Side-chain changes in a minibinder against a Bacillota oxidoreductase

The target is an oxidoreductase of the zinc-binding dehydrogenase family from Bacillota, and the sequence used may be one domain of it. The site combines strands from both ends of the chain with a helical surface carrying nonpolar side chains and a glutamate. All structures and binding outcomes here are predicted by computation, and none comes from an experiment.

Target sequence: MRSNVLIPNAQIYPVDTDLPWTELAAIPETYYTAFCSLENLRISAEHSVLVRGGASGVGVAALHLLRGKYPDMRIDGTTRRADIRSSLLAEGYTDIVIDRDGRLETERAYDRILELVGPAVIKDSMKHLCRFGILCSTGQLGGKWYLEQFDPIIDLAEDSYLTSFYSGNVREGRLNDLLDYIDRYRVRIRPEKIFSLSEIIDAHRYLESRTGFGKVVIVI

Starting design, 66 residues: MERVIASLSLSDEEAKLLLDNPGEIEVEDNSGKKRKVPAFLYFDGNRYYLLAEVPKDYKKIEIEFP

Here is the predicted structure of the unmutated complex.
Amino acid sequence: MRSNVLIPNAQIYPVDTDLPWTELAAIPETYYTAFCSLENLRISAEHSVLVRGGASGVGVAALHLLRGKYPDMRIDGTTRRADIRSSLLAEGYTDIVIDRDGRLETERAYDRILELVGPAVIKDSMKHLCRFGILCSTGQLGGKWYLEQFDPIIDLAEDSYLTSFYSGNVREGRLNDLLDYIDRYRVRIRPEKIFSLSEIIDAHRYLESRTGFGKVVIVI
Amino acid sequence: MERVIASLSLSDEEAKLLLDNPGEIEVEDNSGKKRKVPAFLYFDGNRYYLLAEVPKDYKKIEIEFP
Repeated sequence: MRSNVLIPNAQIYPVDTDLPWTELAAIPETYYTAFCSLENLRISAEHSVLVRGGASGVGVAALHLLRGKYPDMRIDGTTRRADIRSSLLAEGYTDIVIDRDGRLETERAYDRILELVGPAVIKDSMKHLCRFGILCSTGQLGGKWYLEQFDPIIDLAEDSYLTSFYSGNVREGRLNDLLDYIDRYRVRIRPEKIFSLSEIIDAHRYLESRTGFGKVVIVI
Repeated sequence: MERVIASLSLSDEEAKLLLDNPGEIEVEDNSGKKRKVPAFLYFDGNRYYLLAEVPKDYKKIEIEFP
């Protein structure tokens, strides 16, 4: 039996861009989430930034967006996987901090923290937030959805801010702001891996076992 | 014509059906005229997205399942 399914107009986003389809496909939701989270961080050129969860697709997207506008900014990333340090540095991080059992191996503090690991580590991330800094909680790669037993007086960094971003539905205006940003700052969009339709089995195997980072795209 | 991105809530079975039988989308413009256009389906590890060029004055877009 044949059927037609209506796409709600709220889920259809007109875009004004000359990007190749393969680059455009890499943008929702990963780059959109990164872009909006960075907006919530209110970043300026003098800030130092930590991306906690730096090997994630959103983390790498955030790095690319920041490097387009701020080529000389200190942008550090975290990973639990020491073996990918060199690959992450090659992506453009200033330095890579090892996350050992939810504790960062650094004494450095940052003006802005993009928190992709989430509630499992927010208390530790706050120890690395400068006074008046902002931490944006966007992900839960650490598997915890809720921040439990949080004492705002003790656990927040001095005079700091905790905010969040939820990427429910993509908003057309923000998506086009992102596309304008990419064009203006010449942000290079690089999918981690591109598969053709004939490679669908390989794409699924790659996603299940992958050791890389970034976005995977299947092209029809 | 303009480029659009659509966010889809597809099961893996529905996505496989579209990938095995490349779909056309049906686009209705403001005058009520319908046409079928090709579409690209992408999976980002979490969601399926549909990309297509459609008339600028589209009124609605439908996915046709075989």

The binder's first strand pairs with the target backbone at Gln11, Tyr13 and Val15, and its last strand at Ser3, Val5 and Ile7. Its fourth and fifth strands cover the target's helical stretch from Trp21 to Glu29, and the fourth also meets the target's C-terminal strand. Each trial modifies the current lead, initially this starting design.

1. L17R leaves predicted binding about the same and is not kept. Neither leucine nor arginine makes a steady target contact from this position in the binder's helix, which may explain why the added charge matters little.

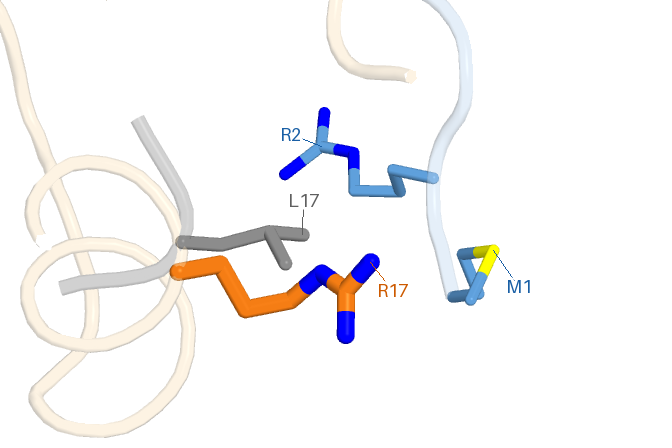
L17R with target Met1 and Arg2, showing the old side chain in gray, the new one in orange and target residues in blue. Here and below, any dashes link polar atoms that lie close in one sampled model; only those that persist from model to model count as bonds in the text.

2. L51M makes no appreciable difference to the prediction, so leucine stays. Both side chains reach from the fifth strand to target Trp21, Leu24 and Ala25. This nonpolar patch appears to accept a more flexible side chain of similar size without benefiting from it.

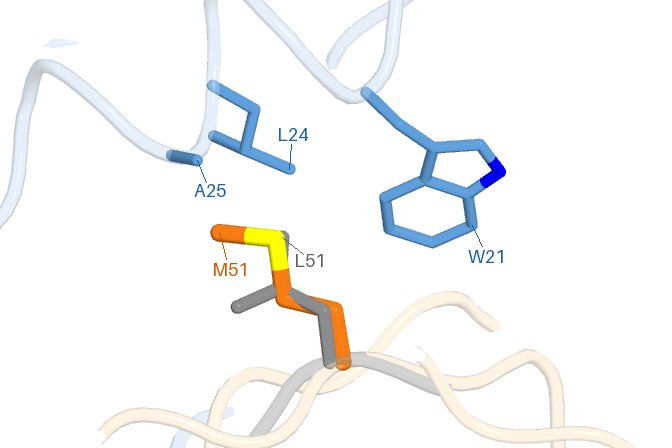
L51M with target Trp21, Leu24 and Ala25.

3. R3Y, L41E, E53L and Y58W together give a large predicted loss. In the current lead, binder Arg3 hydrogen-bonds to the backbone of target Thr17 and Leu19, while binder Leu41, Glu53 and Tyr58 rest against target Ile220, Trp21 and Ile12, respectively. The variant cannot be placed reliably on the target, so its contacts are unknown and no single change can be blamed.

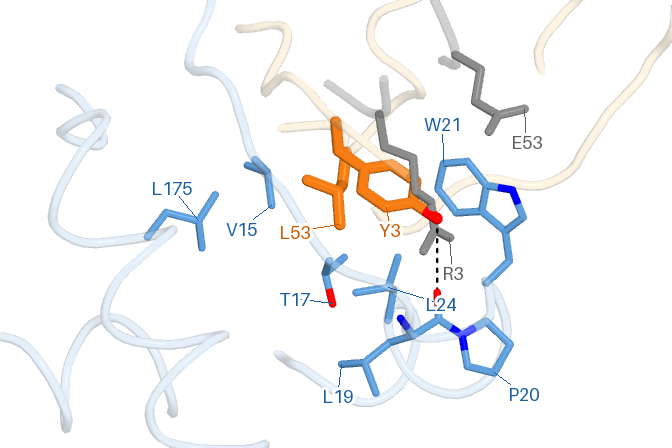
R3Y and E53L with target Val15, Thr17, Leu19 and Trp21.

4. Combining R3M, I5L, R47T and Y58F brings a large predicted loss, with no dependable model of the complex. Methionine cannot make the side-chain hydrogen bonds of binder Arg3, and threonine cannot replace the salt bridge from binder Arg47 to target Glu29. I5L also reshapes a side chain seated against target Val15, Leu24 and Pro28, and Y58F alters the ring beside target Ile12. Any of these could contribute.

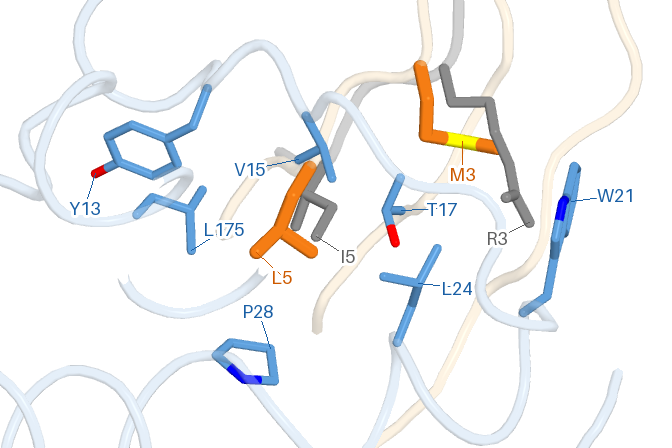
R3M and I5L with target Tyr13, Val15, Trp21, Leu24 and Pro28.

5. R3Y alone produces a large predicted loss and leaves the binder's placement uncertain. This first-strand change could therefore account for trial 3 by itself. A rigid ring may fit poorly where arginine lies along target Trp21 and reaches the backbone of the neighboring loop.

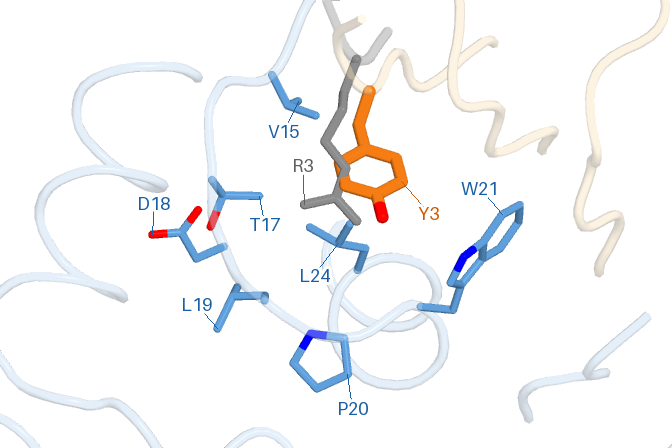
R3Y with target Val15, Thr17, Leu19 and Trp21.

6. Y49W yields a predicted gain and becomes the current lead. On the fifth strand, tyrosine touches target Pro28 and hydrogen-bonds to Glu29, whereas tryptophan spreads across target Tyr13, Pro28 and Val170. The broader nonpolar surface seems to outweigh the loss of those hydrogen bonds and of the salt bridge from binder Asp44 to target Lys215.

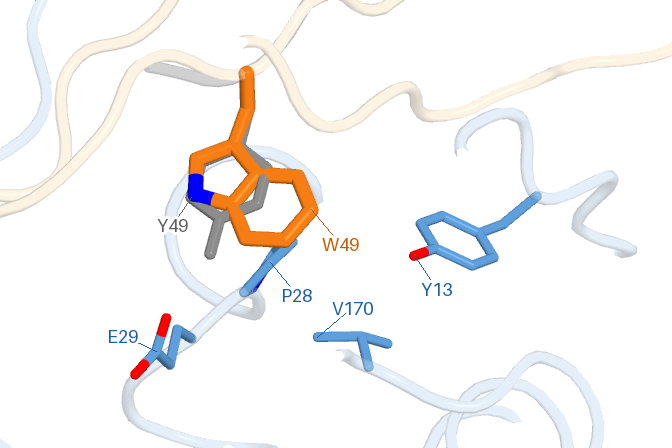
Y49W with target Tyr13, Pro28, Glu29 and Val170.

7. S7R, L41P, E62S and I63L result in a large predicted loss. Binder Arg7 gains a salt bridge to target Glu29, and binder Pro41 stays against target Ile220. However, binder Ser62 lacks the glutamate's hydrogen bond to target Asn4, and binder Leu63 loses the isoleucine's contact with target Ile7. Proline generally suits strands poorly and leucine favors them less than isoleucine does, so these are plausible causes, though neither is tested alone.

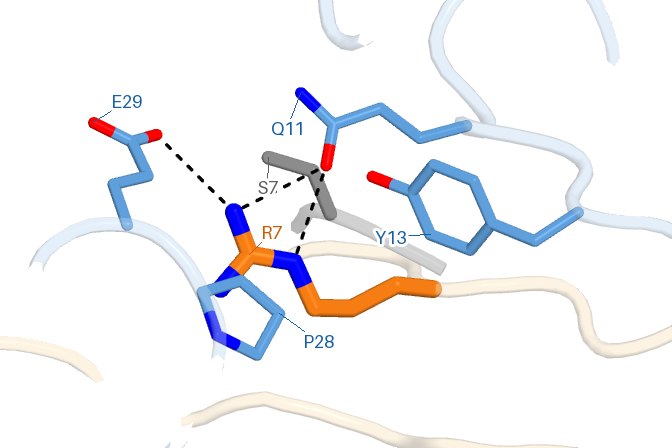
S7R with target Gln11, Tyr13, Pro28 and Glu29.

8. With R3M, F40T, F43S and R47E, the predicted loss is large. Binder Met3 keeps the strand pairing with target Val15 but loses the hydrogen bond to target Leu19. Binder Thr40 still meets target Trp21, and position 43 only grazes the target before and after. R47E replaces a salt bridge to target Glu29 with neighboring negative charges. That repulsion may contribute, as may the removal of two aromatic rings from the fourth strand.

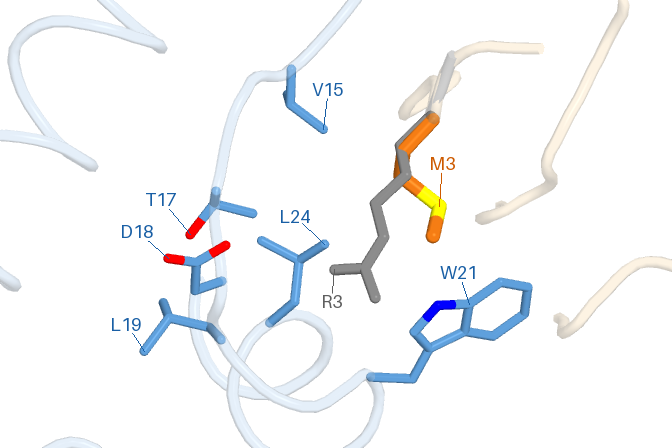
R3M with target Val15, Leu19 and Trp21.

9. V4G, L41A, A52I and F65Y lead to a large predicted loss, and no reliable bound arrangement emerges. The first two remove or shorten side chains that cover target Ile12 and Ile220, and glycine may also loosen the first strand. A52I adds bulk where there is little target contact, and F65Y adds a hydroxyl to the ring beside target Val5. Their effects cannot be separated.

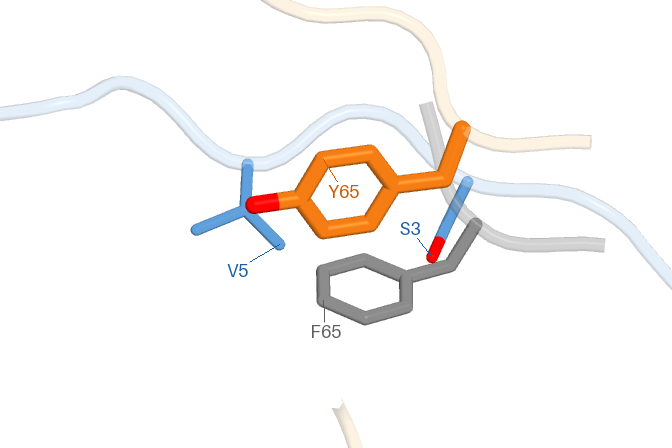
F65Y with target Ser3 and Val5, the variant superimposed on the earlier design's pose.

10. F40M is neutral in the prediction and is not carried forward. On the fourth strand, methionine preserves the contact with target Trp21 and adds one with Val219, while packing elsewhere is both gained and lost. An aromatic ring appears unnecessary here.

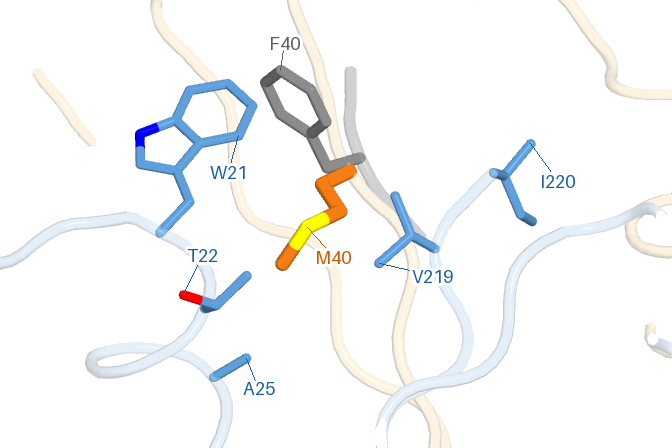
F40M with target Trp21 and Val219.

11. A6S causes a predicted loss. Alanine sits against target Ile7 and Ile12, while serine retains only the Ile12 contact and hydrogen-bonds to the backbone of target Gln11. Neighboring binder Ser7 loses its own backbone bonds to that residue, suggesting that the new hydroxyl competes with strand pairing in a spot better suited to a methyl group.

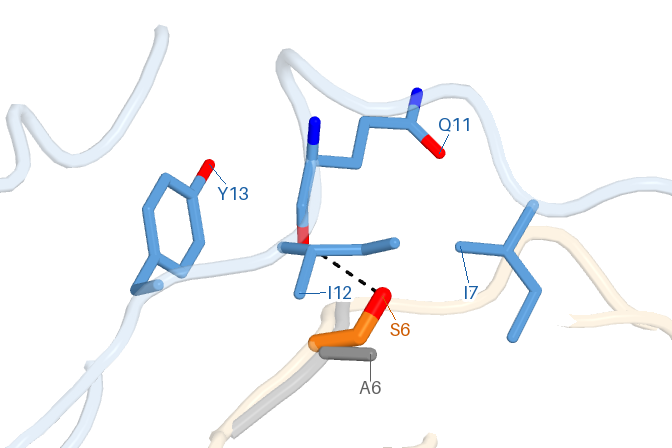
A6S with target Ile7, Gln11 and Ile12.

12. L51I gives a predicted gain and joins Y49W in the current lead. Isoleucine touches target Trp21, Leu24 and Ala25, just as leucine and methionine do, so these contacts do not explain the difference. Its beta-branched shape may steady the fifth strand or fit the patch more closely. Elsewhere, binder Leu18 and Phe40 pick up contacts with target Ile220 and Thr22, while binder Arg3 and Trp49 lose those with target Trp21 and Val170.

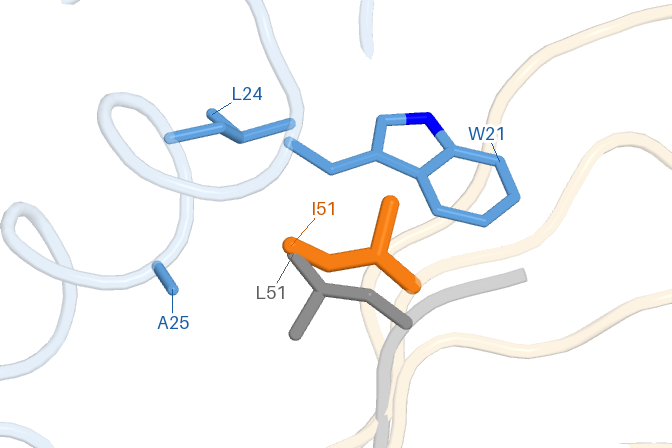
L51I with target Trp21, Leu24 and Ala25.

13. After S9D, predicted binding is essentially level, and the current lead stands. Serine in this binder loop only brushes target Gln11, whereas aspartate hydrogen-bonds to it. The new bond may do little more than replace bonds to water.

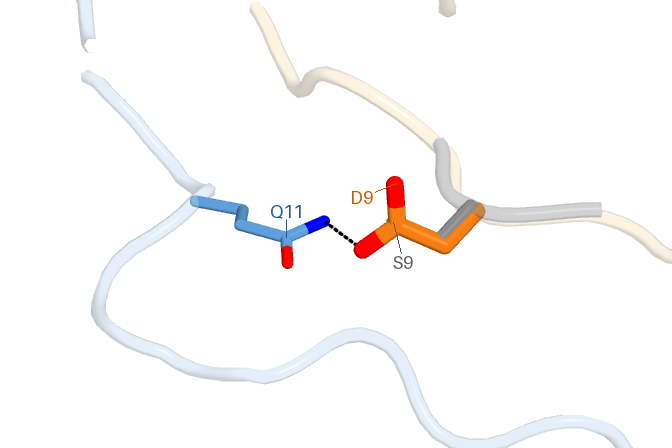
S9D with target Gln11.

14. V4M incurs a large predicted loss. Valine rests on target Ile12, but methionine lies against target Tyr13 and Pro14, and the binder shifts. Binder Ala6 also leaves target Ile12, and binder Arg3 loses its hydrogen bond to target Thr17. The longer, unbranched side chain appears to unseat the first strand, despite new hydrogen bonds at the binder's N terminus.

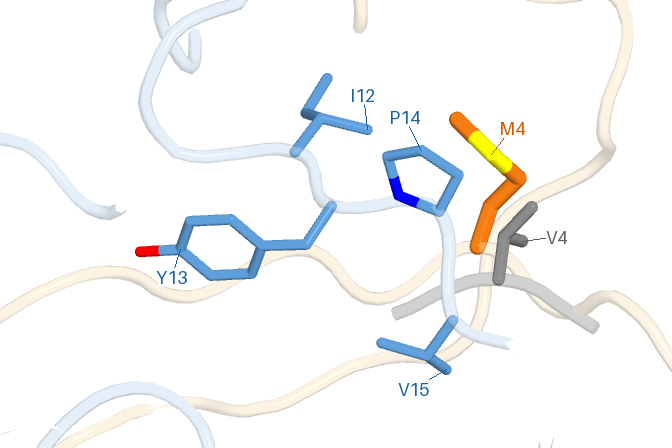
V4M with target Ile12, Tyr13 and Pro14.

15. R3N shows a large predicted loss, with no trustworthy placement of the binder. Asparagine is probably too short to reproduce arginine's bonds to target Thr17 and Leu19. It also has a low preference for strands and offers little nonpolar surface to target Val15.

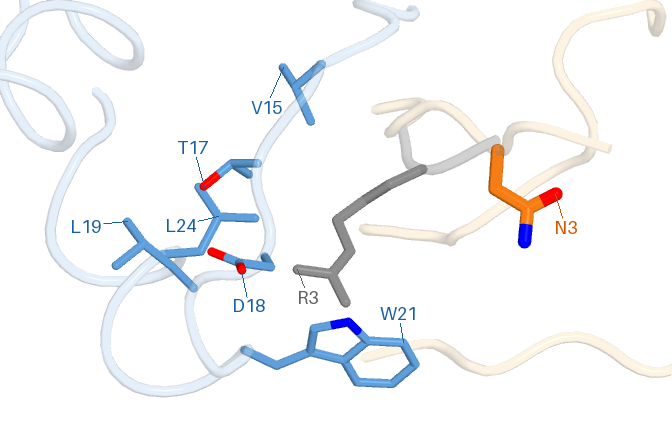
R3N with target Val15, Thr17 and Leu19, the variant overlaid on the earlier design's pose.

16. E2V, S7R, Y42F and E62S deliver a predicted gain, and all four enter the current lead. Binder Arg7 keeps the strand pairing with target Gln11, adding a salt bridge to target Glu29 and a hydrogen bond to the backbone of target Gly168. Binder Phe42 stays against target Ala25 and Val217 without tyrosine's hydrogen bond, while binder Val2 and Ser62 largely withdraw from the interface. The new contacts point to S7R, but it is not isolated. Since S7R and E62S are accepted here, suspicion for trial 7 falls more on L41P or I63L.

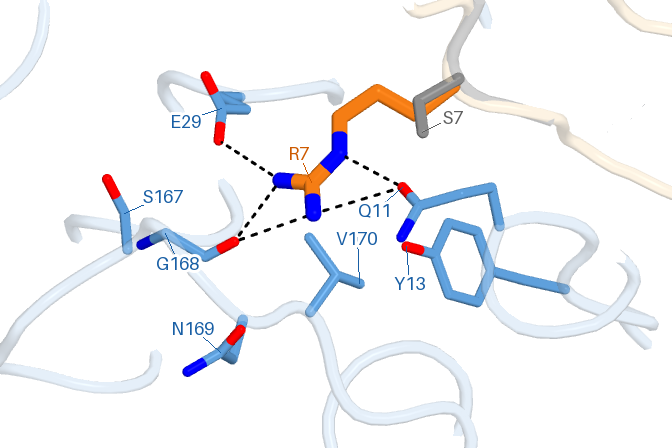
S7R with target Gln11, Glu29 and Gly168.

17. R3V has little effect on predicted binding, and arginine is retained. Valine gives up the hydrogen bonds to target Thr17 and Leu19 but preserves both backbone pairing and side-chain contact with target Val15. Those loop bonds are thus dispensable, at least in this lead. A compact, strand-favoring residue may hold the pairing where tyrosine and asparagine do not, although those were tested in earlier leads.

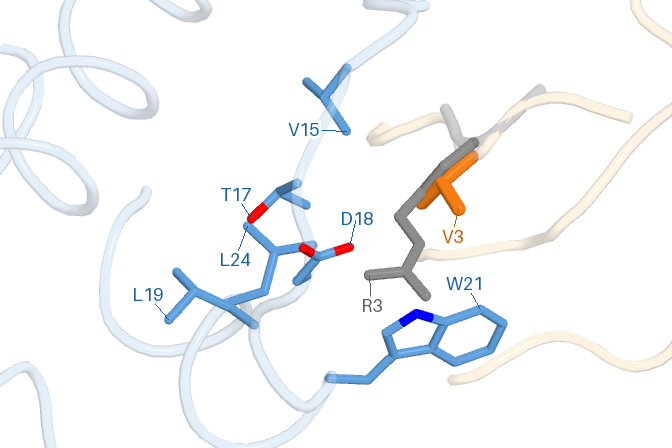
R3V with target Val15, Thr17 and Leu19.

18. E14Q, F40L, D44E and E64V combine for a predicted gain and are carried forward. Binder Glu44, one carbon longer than aspartate, keeps the salt bridge to target Lys215, present again in the preceding lead, and reaches target Ala26, Glu29 and Thr30, hydrogen-bonding to the last two. Binder Val64 settles against target Arg2 and Asn4, where glutamate made little contact. Binder Gln14 remains on target Val5, and binder Leu40 keeps target Trp21 and Val219 while releasing Thr22 and Ala25. The gain belongs to the group, and it comes despite binder Arg7 losing its salt bridge to target Glu29.

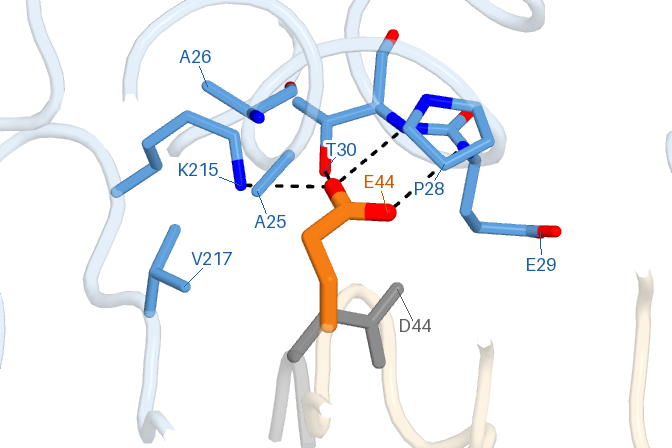
D44E with target Ala26, Glu29, Thr30 and Lys215.

The design from trial 18 is the best overall, with a large predicted gain over the start and a confidently modelled interface. It carries E2V, S7R, E14Q, F40L, Y42F, D44E, Y49W, L51I, E62S and E64V.

Final design: MVRVIARLSLSDEQAKLLLDNPGEIEVEDNSGKKRKVPALLFFEGNRYWLIAEVPKDYKKISIVFP

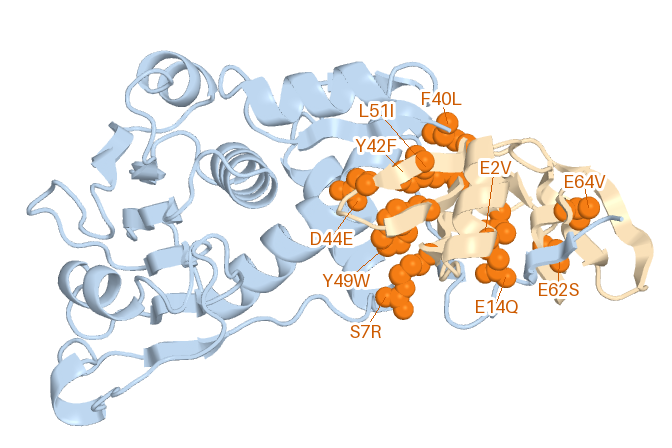
The final complex, with the target in pale blue, the binder in pale orange and side chains that differ from the start as orange spheres.

The predictions favor a binder that pairs its strands with the target's backbone: positions 3, 5 and 7 with target Val15, Tyr13 and Gln11, positions 61, 63 and 65 with target Ile7, Val5 and Ser3, and positions 41 and 43 with target Ile220 and Ile218. The first strand is sensitive to side-chain shape. It does best with arginine or valine at position 3, and with compact, nonpolar Val4 and Ala6 against target Ile12.

Over the target's helical surface, the predictions favor hydrophobic cover, with tryptophan at binder position 49 on target Pro28 and isoleucine at 51 on target Trp21, Leu24 and Ala25. Each is supported by a single change. Binder position 40 accepts several nonpolar side chains. Long charged residues appear to suit the polar rim, where binder Arg7, Glu44 and Arg47 reach target Gly168, Lys215 and Glu29, respectively, though that evidence comes from grouped changes.

The predictions disfavor tyrosine or asparagine at binder position 3, methionine at 4 and serine at 6. Less certainly, they argue against glycine or proline in the pairing strands and against a negative charge at position 47, beside target Glu29.